# Fitting a two-helix minibinder to an aromatic surface

A tryptophan on a loop marks one end of a site rich in aromatic side chains. It belongs to the target, a DUF4352 domain-containing protein from the Rhodococcus erythropolis group.

Target sequence: MAPETKSPTTTTKHEQVATGLGTEVRDGKFGFVVTKVETGLATIGKGSSWFSETAEGQFVVVYVDVTNTSNKSQYYASSNQVLIDEQGREFTNNFSAEFGLEGDDKGAGDINPGITRSTRVVFDIPVGAVPVAIEVHDSMFSGGARINFN

Starting binder, 64 residues: DEKEEIIASIEFLEEVKAGERKAFENFKKSNGDKKEIKEFEENANRTIREADKIIERLKKRLKQ

Predicted starting complex, target first:
């Protein structure tokens, strides 16, 4: 019997997700908007030769606007976010590559009430893997929310 | 200048470490589940160790 390898219909999953870039999802105390996804980067480094990271596979950079929707200061950490590829594999961030990004990216730290922080999360995934979504979390124990990249 | 950029980067990484410690202490104060407290601590310490590895690389660069 030929397997159903390319069926567009998923009969067993419930997805509570935002579809596409630019749409806000909420998890706990944060709202998240993915604004851009870059794939296929071999290296990330600051603008000089004093620091660079080389991917074991490829770097994927997910641009996320994070809004504190609560009435108190809340701690954001990029380490809570999970990248999902087309095979359903899950990846956590690469902190060293995030540090290597140009600019003052605050991948971790407090966000005051009502403030939106534009930040980036970096993942190292196999060459040829296709990232399809990010699961965003307000904390390591939260339920999370899925944003499909399309 | 490169040395100034490296020094600023070390200071930034020290701030990240301090933020992780603060986040853990706040989590511990507001949560009573010992297993979750331990898991949070381990995750915070992992980030702190990764930051320390970078700091050591940068300090070695400053000495060259």
């Amino acid at each position: 019997m030929a397997p159903e390898t390319k069926s567009p219909t998923t009969t067993t999953k419930h997805e509570q997700v935002a579809t596409g870039l630019g749409t806000e999802v909420r998890d706990g105390k944060f709202g998240f908007v993915v604004t851009k996804v870059e794939t296929g980067l071999a290296t990330i480094g600051k603008g000089s030769s004093w620091f660079s990271e080389t991917a074991e596979g490829q770097f994927v950079v997910v641009y996320v606007d994070v809004t504190n929707t609560s009435n108190k200061s809340q701690y954001y950490a990029s380490s809570n976010q999970v990248l999902i590829d087309e095979q359903g594999r899950e990846f956590t961030n690469n902190f060293s590559a995030e540090f290597g990004l140009e600019g003052d990216d605050k991948g971790a730290g407090d966000i005051n009430p009502g403030i939106t922080r534009s930040t980036r999360v970096v993942f190292d995934i196999p060459v040829g893997a296709v990232p399809v979504a990010i699961e965003v979390h307000d904390s390591m124990f939260s339920g999370g929310a899925r944003i499909n990249f399309n | 200048d490169e040395k100034e950029e490296i020094i600023a980067s070390i200071e930034f990484l020290e701030e990240v470490k301090a933020g992780e410690r603060k986040a853990f202490e706040n989590f511990k104060k507001s949560n009573g589940d010992k297993k979750e407290i331990k898991e949070f601590e381990e995750n915070a310490n992992r980030t702190i160790r990764e930051a320390d590895k970078i700091i050591e690389r940068l300090k070695k660069r400053l000495k060259q």

All structures and effects here come from comparing computed models, not from measurements. Each step makes swaps in the working design, the best binder so far.

## The central phenylalanines

Q: Binder Phe12 rests against target Phe99, and binder Glu39 against target Phe141. Do F12W and E39A loosen the binder's hold?

A: No, the predicted hold becomes firmer. Trp12 spans target Phe95, Phe99 and Lys106, while Ala39 meets target Met140 and Phe141. Binder Arg46 and Glu50 gain hydrogen bonds to target Asn93 and Ser96, respectively. A broader ring and less charge beside a greasy patch could both help. Both swaps enter the working design.

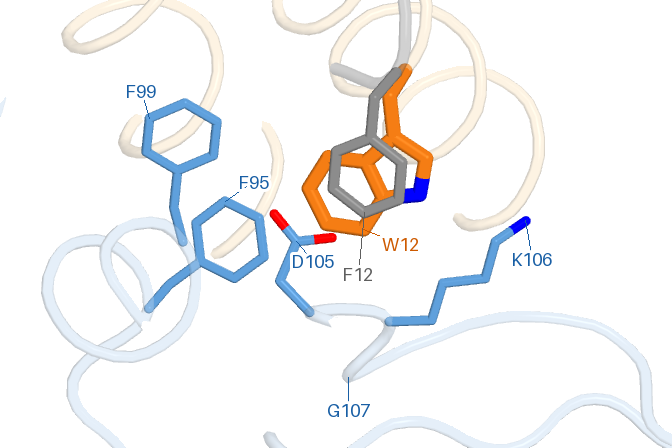
F12W, with the old side chain gray, the new one orange, and target residues including Phe95, Phe99 and Lys106 blue. These views use one predicted model apiece and draw its polar contacts as dashes; the text follows the consensus of the predictions, so the two can differ.

Q: Binder Ile54 nestles among target Phe51, Phe95, Ser96 and Phe99. Binder Arg57 touches target Phe51, hydrogen-bonds to the Ser52 backbone and forms a salt bridge with Glu53. Are I54K and R57V bad news for binding?

A: Yes, predicted binding suffers greatly, and the pair is dropped. Lys54 pairs with target Glu53 but loses Phe95, and Val57 makes no lasting contact. Placing a charge among aromatic rings is a likely cost, though either swap may contribute.

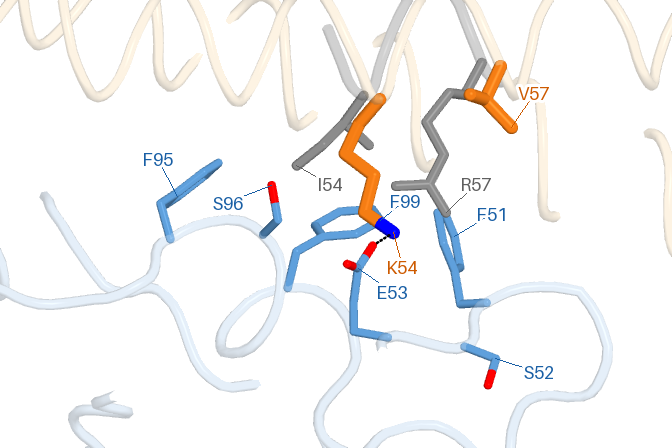
I54K and R57V beside target Phe51, Glu53, Phe95 and Phe99.

## The rim at target Phe141

Q: Binder Lys35 has no steady target partner, while binder Glu36 lies against target Phe141. Is the version with K35E and E36K a better binder than the working design?

A: No, they are predicted to be on par, so the working design stands. Lys36 still meets target Phe141, perhaps because either side chain offers the ring a hydrocarbon stem. Binder Arg46 loses its hydrogen bonds to target Asn93 without evident cost.

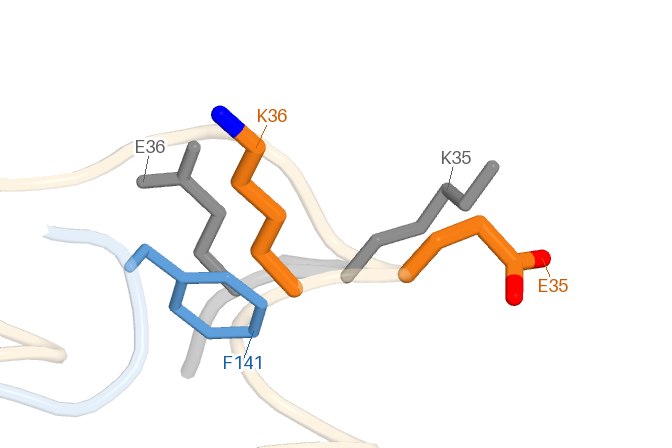
K35E and E36K with target Phe141.

Q: Binder Asn26 makes no regular target contact. If we introduce N26D along with E36K, beside target Phe141, should we expect improvement?

A: No, expect no meaningful change; neither swap is kept. Asp26 stays off the target and Lys36 preserves the ring contact, which may explain the tie.

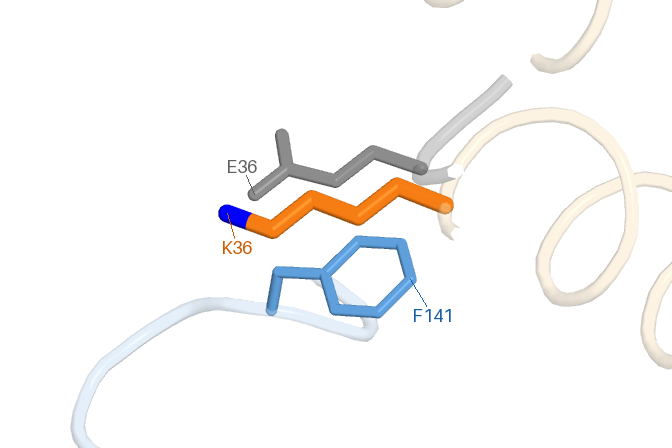
E36K next to target Phe141.

Q: Binder Ile37 also lacks a target partner, unlike its neighbor Glu36 on target Phe141. Does binding survive E36K and I37T intact?

A: Yes, predicted binding is intact but no better, so the pair is set aside. Thr37 finds no partner, and Lys36 again leans on target Phe141.

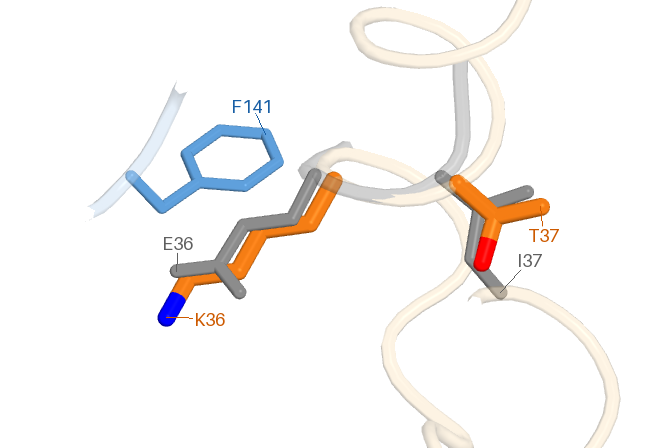
E36K and I37T with target Phe141.

## The target's Phe95 helix and Trp50 loop

Q: Binder Glu50 touches target Phe95 and hydrogen-bonds to Ser96; binder Leu58 contacts target Trp50 and Phe99. Does the variant with E50I and L58G gain or lose affinity?

A: Neither; predicted affinity is unchanged, and so is the working design. Ile50 lies against target Phe95 and Ser96. Gly58 only grazes target Trp50, which gains contacts with binder Ser9, Ile54 and Arg57 while losing binder Glu2. Gains and losses may cancel.

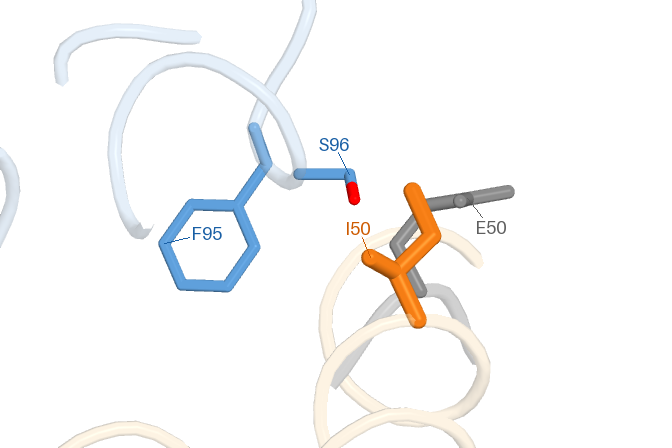
E50I beside target Phe95 and Ser96.

Q: Binder Ser9 touches target Phe99, and binder Ile54 sits among target Phe51, Phe95, Ser96 and Phe99. Do S9V and I54T reduce the binder's hold?

A: Yes, the predicted hold is sharply reduced, and both are discarded. Thr54 retains only target Phe99, Val9 merely brushes target Trp50 and Phe99, and binder Trp12 loses target Phe95. Threonine is probably too small and polar for this aromatic cluster, although S9V may share the blame.

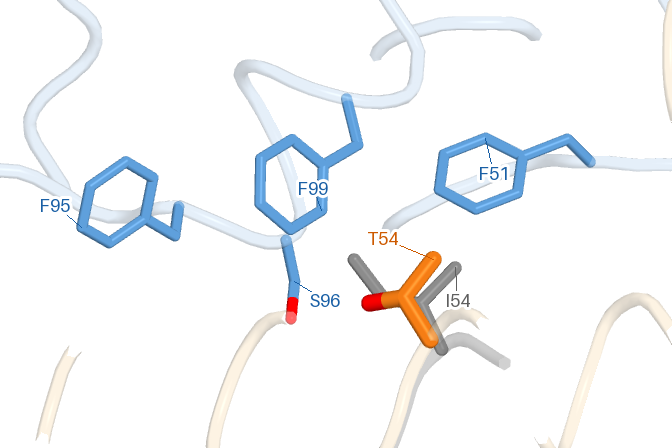
I54T among target Phe51, Phe95, Ser96 and Phe99.

Q: Binder Ser9 and Glu36 meet target Phe99 and Phe141, respectively. Are S9G and E36K bad news for binding?

A: No, the prediction is neutral, and neither is adopted. Gly9 scarcely reaches target Phe99, while Lys36 keeps its contact. Binder Arg46 and Glu50 lose hydrogen bonds to target Asn93 and Ser96, suggesting that these bonds, like the binder's serine side chain, are dispensable.

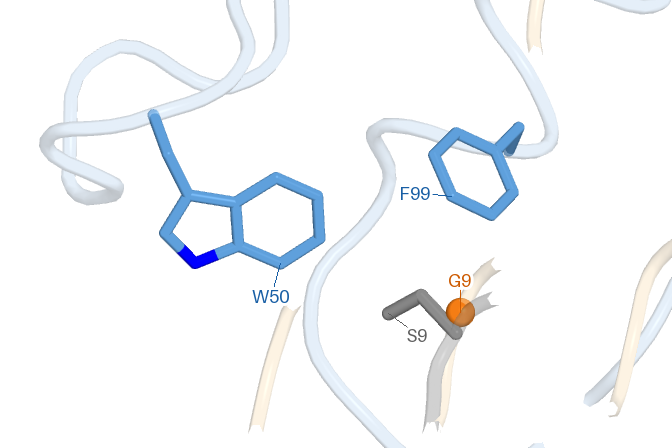
S9G near target Trp50 and Phe99.

## Target Tyr75 and the flanks of the site

Q: Binder Glu20 lies against target Tyr75 and hydrogen-bonds to it; binder Arg61 rests on target Trp50. Does the version with E20F and R61S bind better than the working design?

A: No, it is predicted to be a poorer binder and is dropped. Phe20 trades target Tyr75 for Ala77 and Ala108, and Ser61 falls short of target Trp50. The new nonpolar contacts apparently cannot repay what is lost at the two rings.

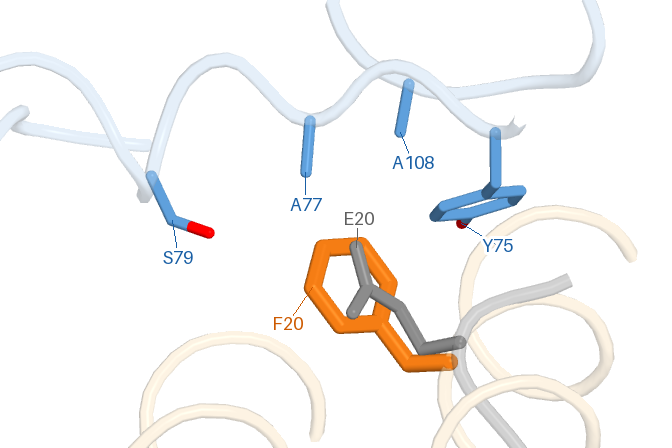
E20F with target Tyr75, Ala77 and Ala108.

Q: Binder Ile6 touches target Trp50, and binder Ala39 meets target Met140 and Phe141. If we introduce I6R and A39V, should the binder improve?

A: No, expect a decline; the working design stays. Both new residues keep the old partners, so the contacts do not explain this result.

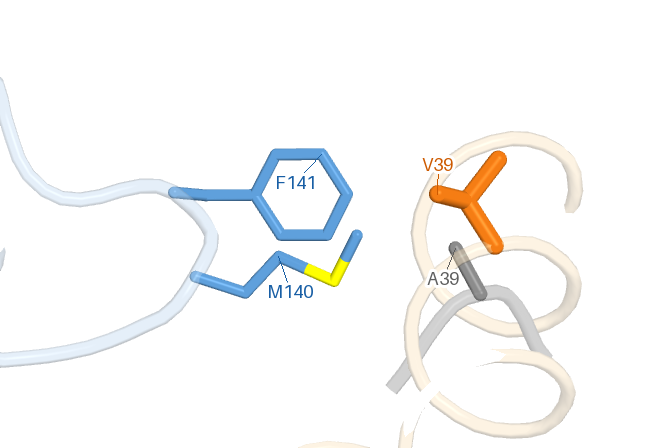
A39V beside target Met140 and Phe141.

Q: Binder Glu20 hydrogen-bonds to target Tyr75, while binder Ala51 just skims target Phe95. Does binding survive E20D and A51Y intact?

A: No, predicted binding weakens, and the pair is rejected. Asp20 preserves the hydrogen bond. Tyr51 presses against target Phe95, but binder Trp12, Leu13 and Val16 all lose that ring. The bulky tyrosine may crowd out the binder's first helix, though its effect is not isolated.

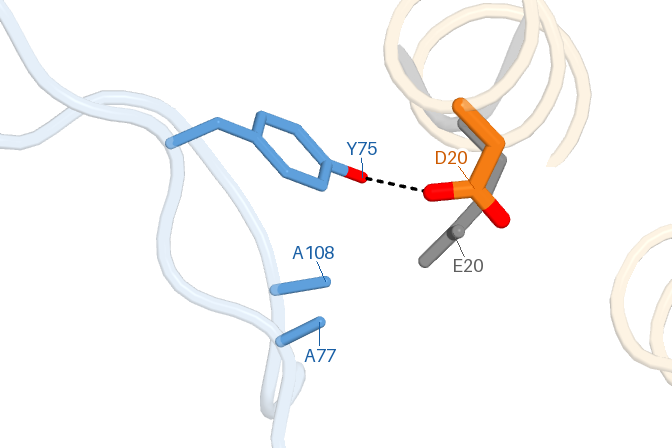
E20D with target Tyr75, Ala77 and Ala108.

## Polar contacts around the center

Q: Binder Glu36 touches target Phe141, and binder Arg57 engages target Phe51, Ser52 and Glu53. Do E36L and R57F raise or lower affinity?

A: Neither; modelled affinity holds level, and the swaps are not retained. Leu36 stays on target Phe141 and Phe57 on target Phe51. The arginine's hydrogen bond and salt bridge vanish, so they seem replaceable, at least when nonpolar contact remains.

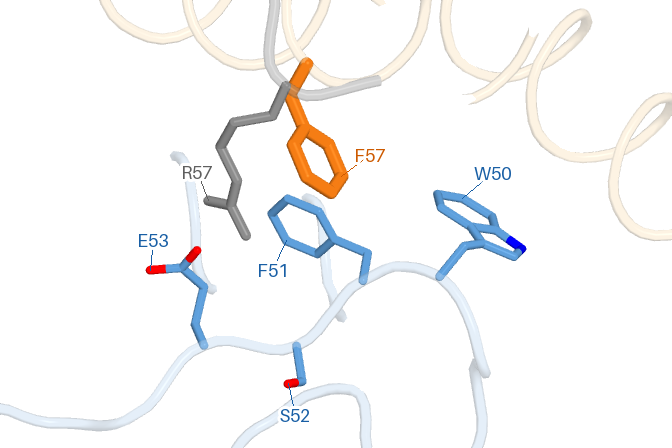
R57F beside target Trp50, Phe51, Ser52 and Glu53.

Q: Binder Leu13 contacts target Phe95 and Phe99, and binder Arg46 hydrogen-bonds to target Ser79 and Asn93. Do L13V and R46K loosen the hold?

A: Yes, the predicted hold is reduced, so neither is kept. Val13 reaches only target Phe99, Lys46 has no stable partner, and binder Trp12 and Thr47 lose target Phe95. New salt bridges elsewhere do not compensate. Valine's shorter reach, lysine's more limited hydrogen bonding, or both could be responsible.

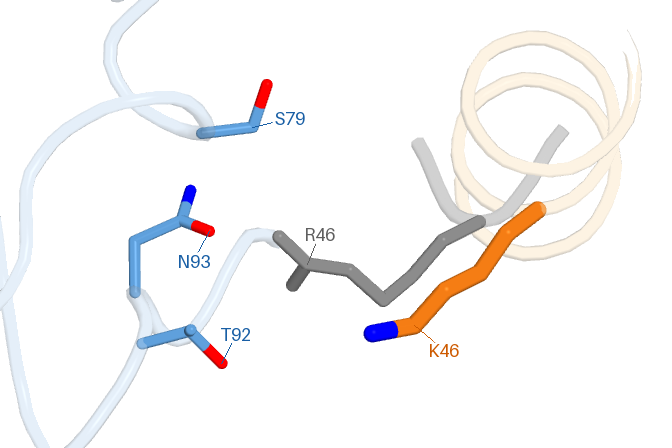
R46K near target Ser79, Thr92 and Asn93.

Q: Binder Ile37 sits off the interface, while binder Glu50 touches target Phe95 and hydrogen-bonds to Ser96. Are I37T and E50A bad news for binding?

A: No, good news: predicted binding rises, and both join the working design. Ala50 keeps target Phe95 without the hydrogen bond, and Thr37 remains unengaged. Since I37T made no difference alongside E36K, E50A is the likelier cause. Alanine favors helices and removes a charge beside the ring. Isoleucine also removed that charge, but L58G may have masked any benefit.

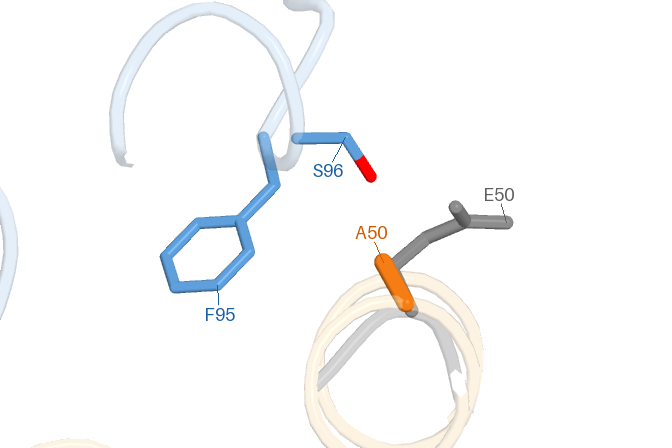
E50A beside target Phe95 and Ser96.

## The margins of the binder's second helix

Q: Binder Lys34 and Glu42 have no steady target contacts. Do K34E and E42D make a better binder than the working design?

A: No, the two are on par in the prediction, and the swaps are left out. Neither new residue engages the target, which probably explains the tie.

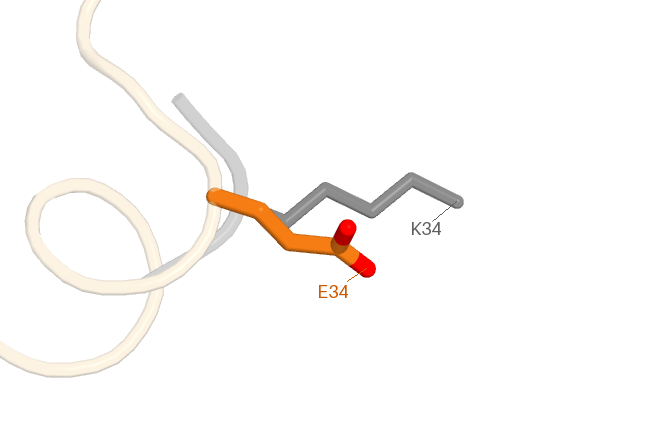
K34E, with no target residue close enough to draw.

Q: Binder Glu36 lies against target Phe141, and binder Lys63 has no target partner. If we introduce E36K and K63A, should we expect improvement?

A: No, expect no meaningful change, and the working design stands. Lys36 maintains the ring contact, while Ala63 stays clear of the target.

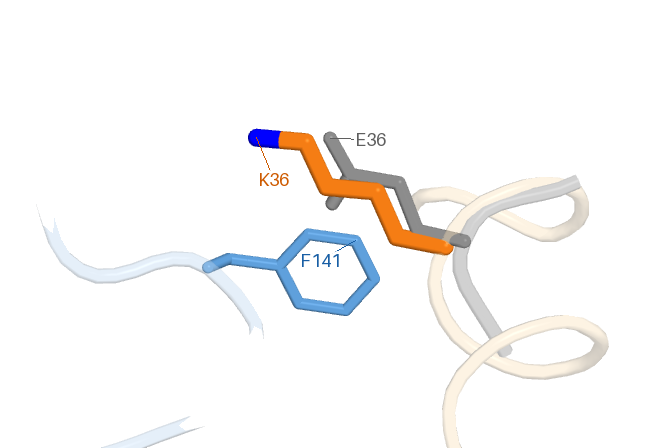
E36K beside target Phe141.

## What this interface wants

The best design carries F12W, I37T, E39A and E50A. It is predicted to bind better than the start, with a confidently modelled interface.

Final sequence: DEKEEIIASIEWLEEVKAGERKAFENFKKSNGDKKETKAFEENANRTIRAADKIIERLKKRLKQ

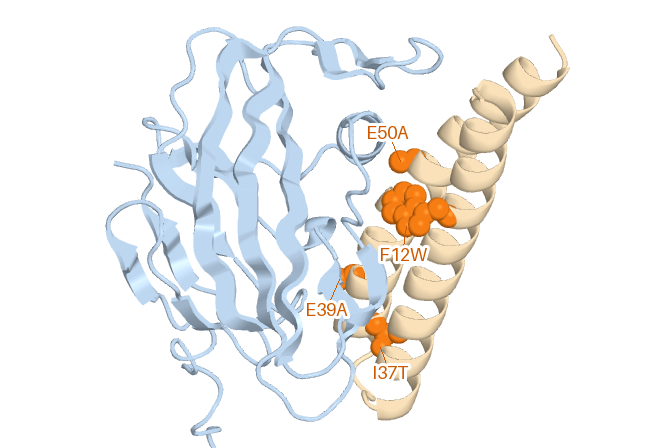
The final complex, with the target pale blue, the binder pale orange and side chains that differ from the start as orange spheres.

The predictions favor close nonpolar cover over target Phe95 and Phe99, supplied by binder Trp12, Leu13, Val16 and Ile54. Both of the largest declines involve replacing Ile54 with a polar or charged residue. Small alanines suit binder positions 39, 50 and 51, although paired swaps leave individual contributions uncertain.

On the flanks, the favored designs keep binder Ile6 and Arg61 against target Trp50, binder Glu20 bonded to target Tyr75, and binder Arg46 near target Ser79 and Asn93. Binder position 57 accepts arginine or phenylalanine against target Phe51, and binder position 36 accepts glutamate, lysine or leucine against target Phe141.

The predictions argue against shortening binder Leu13, adding bulk at binder position 51, or giving up cover of target Phe95 for a salt bridge. Changing charges away from the interface offers little expected benefit.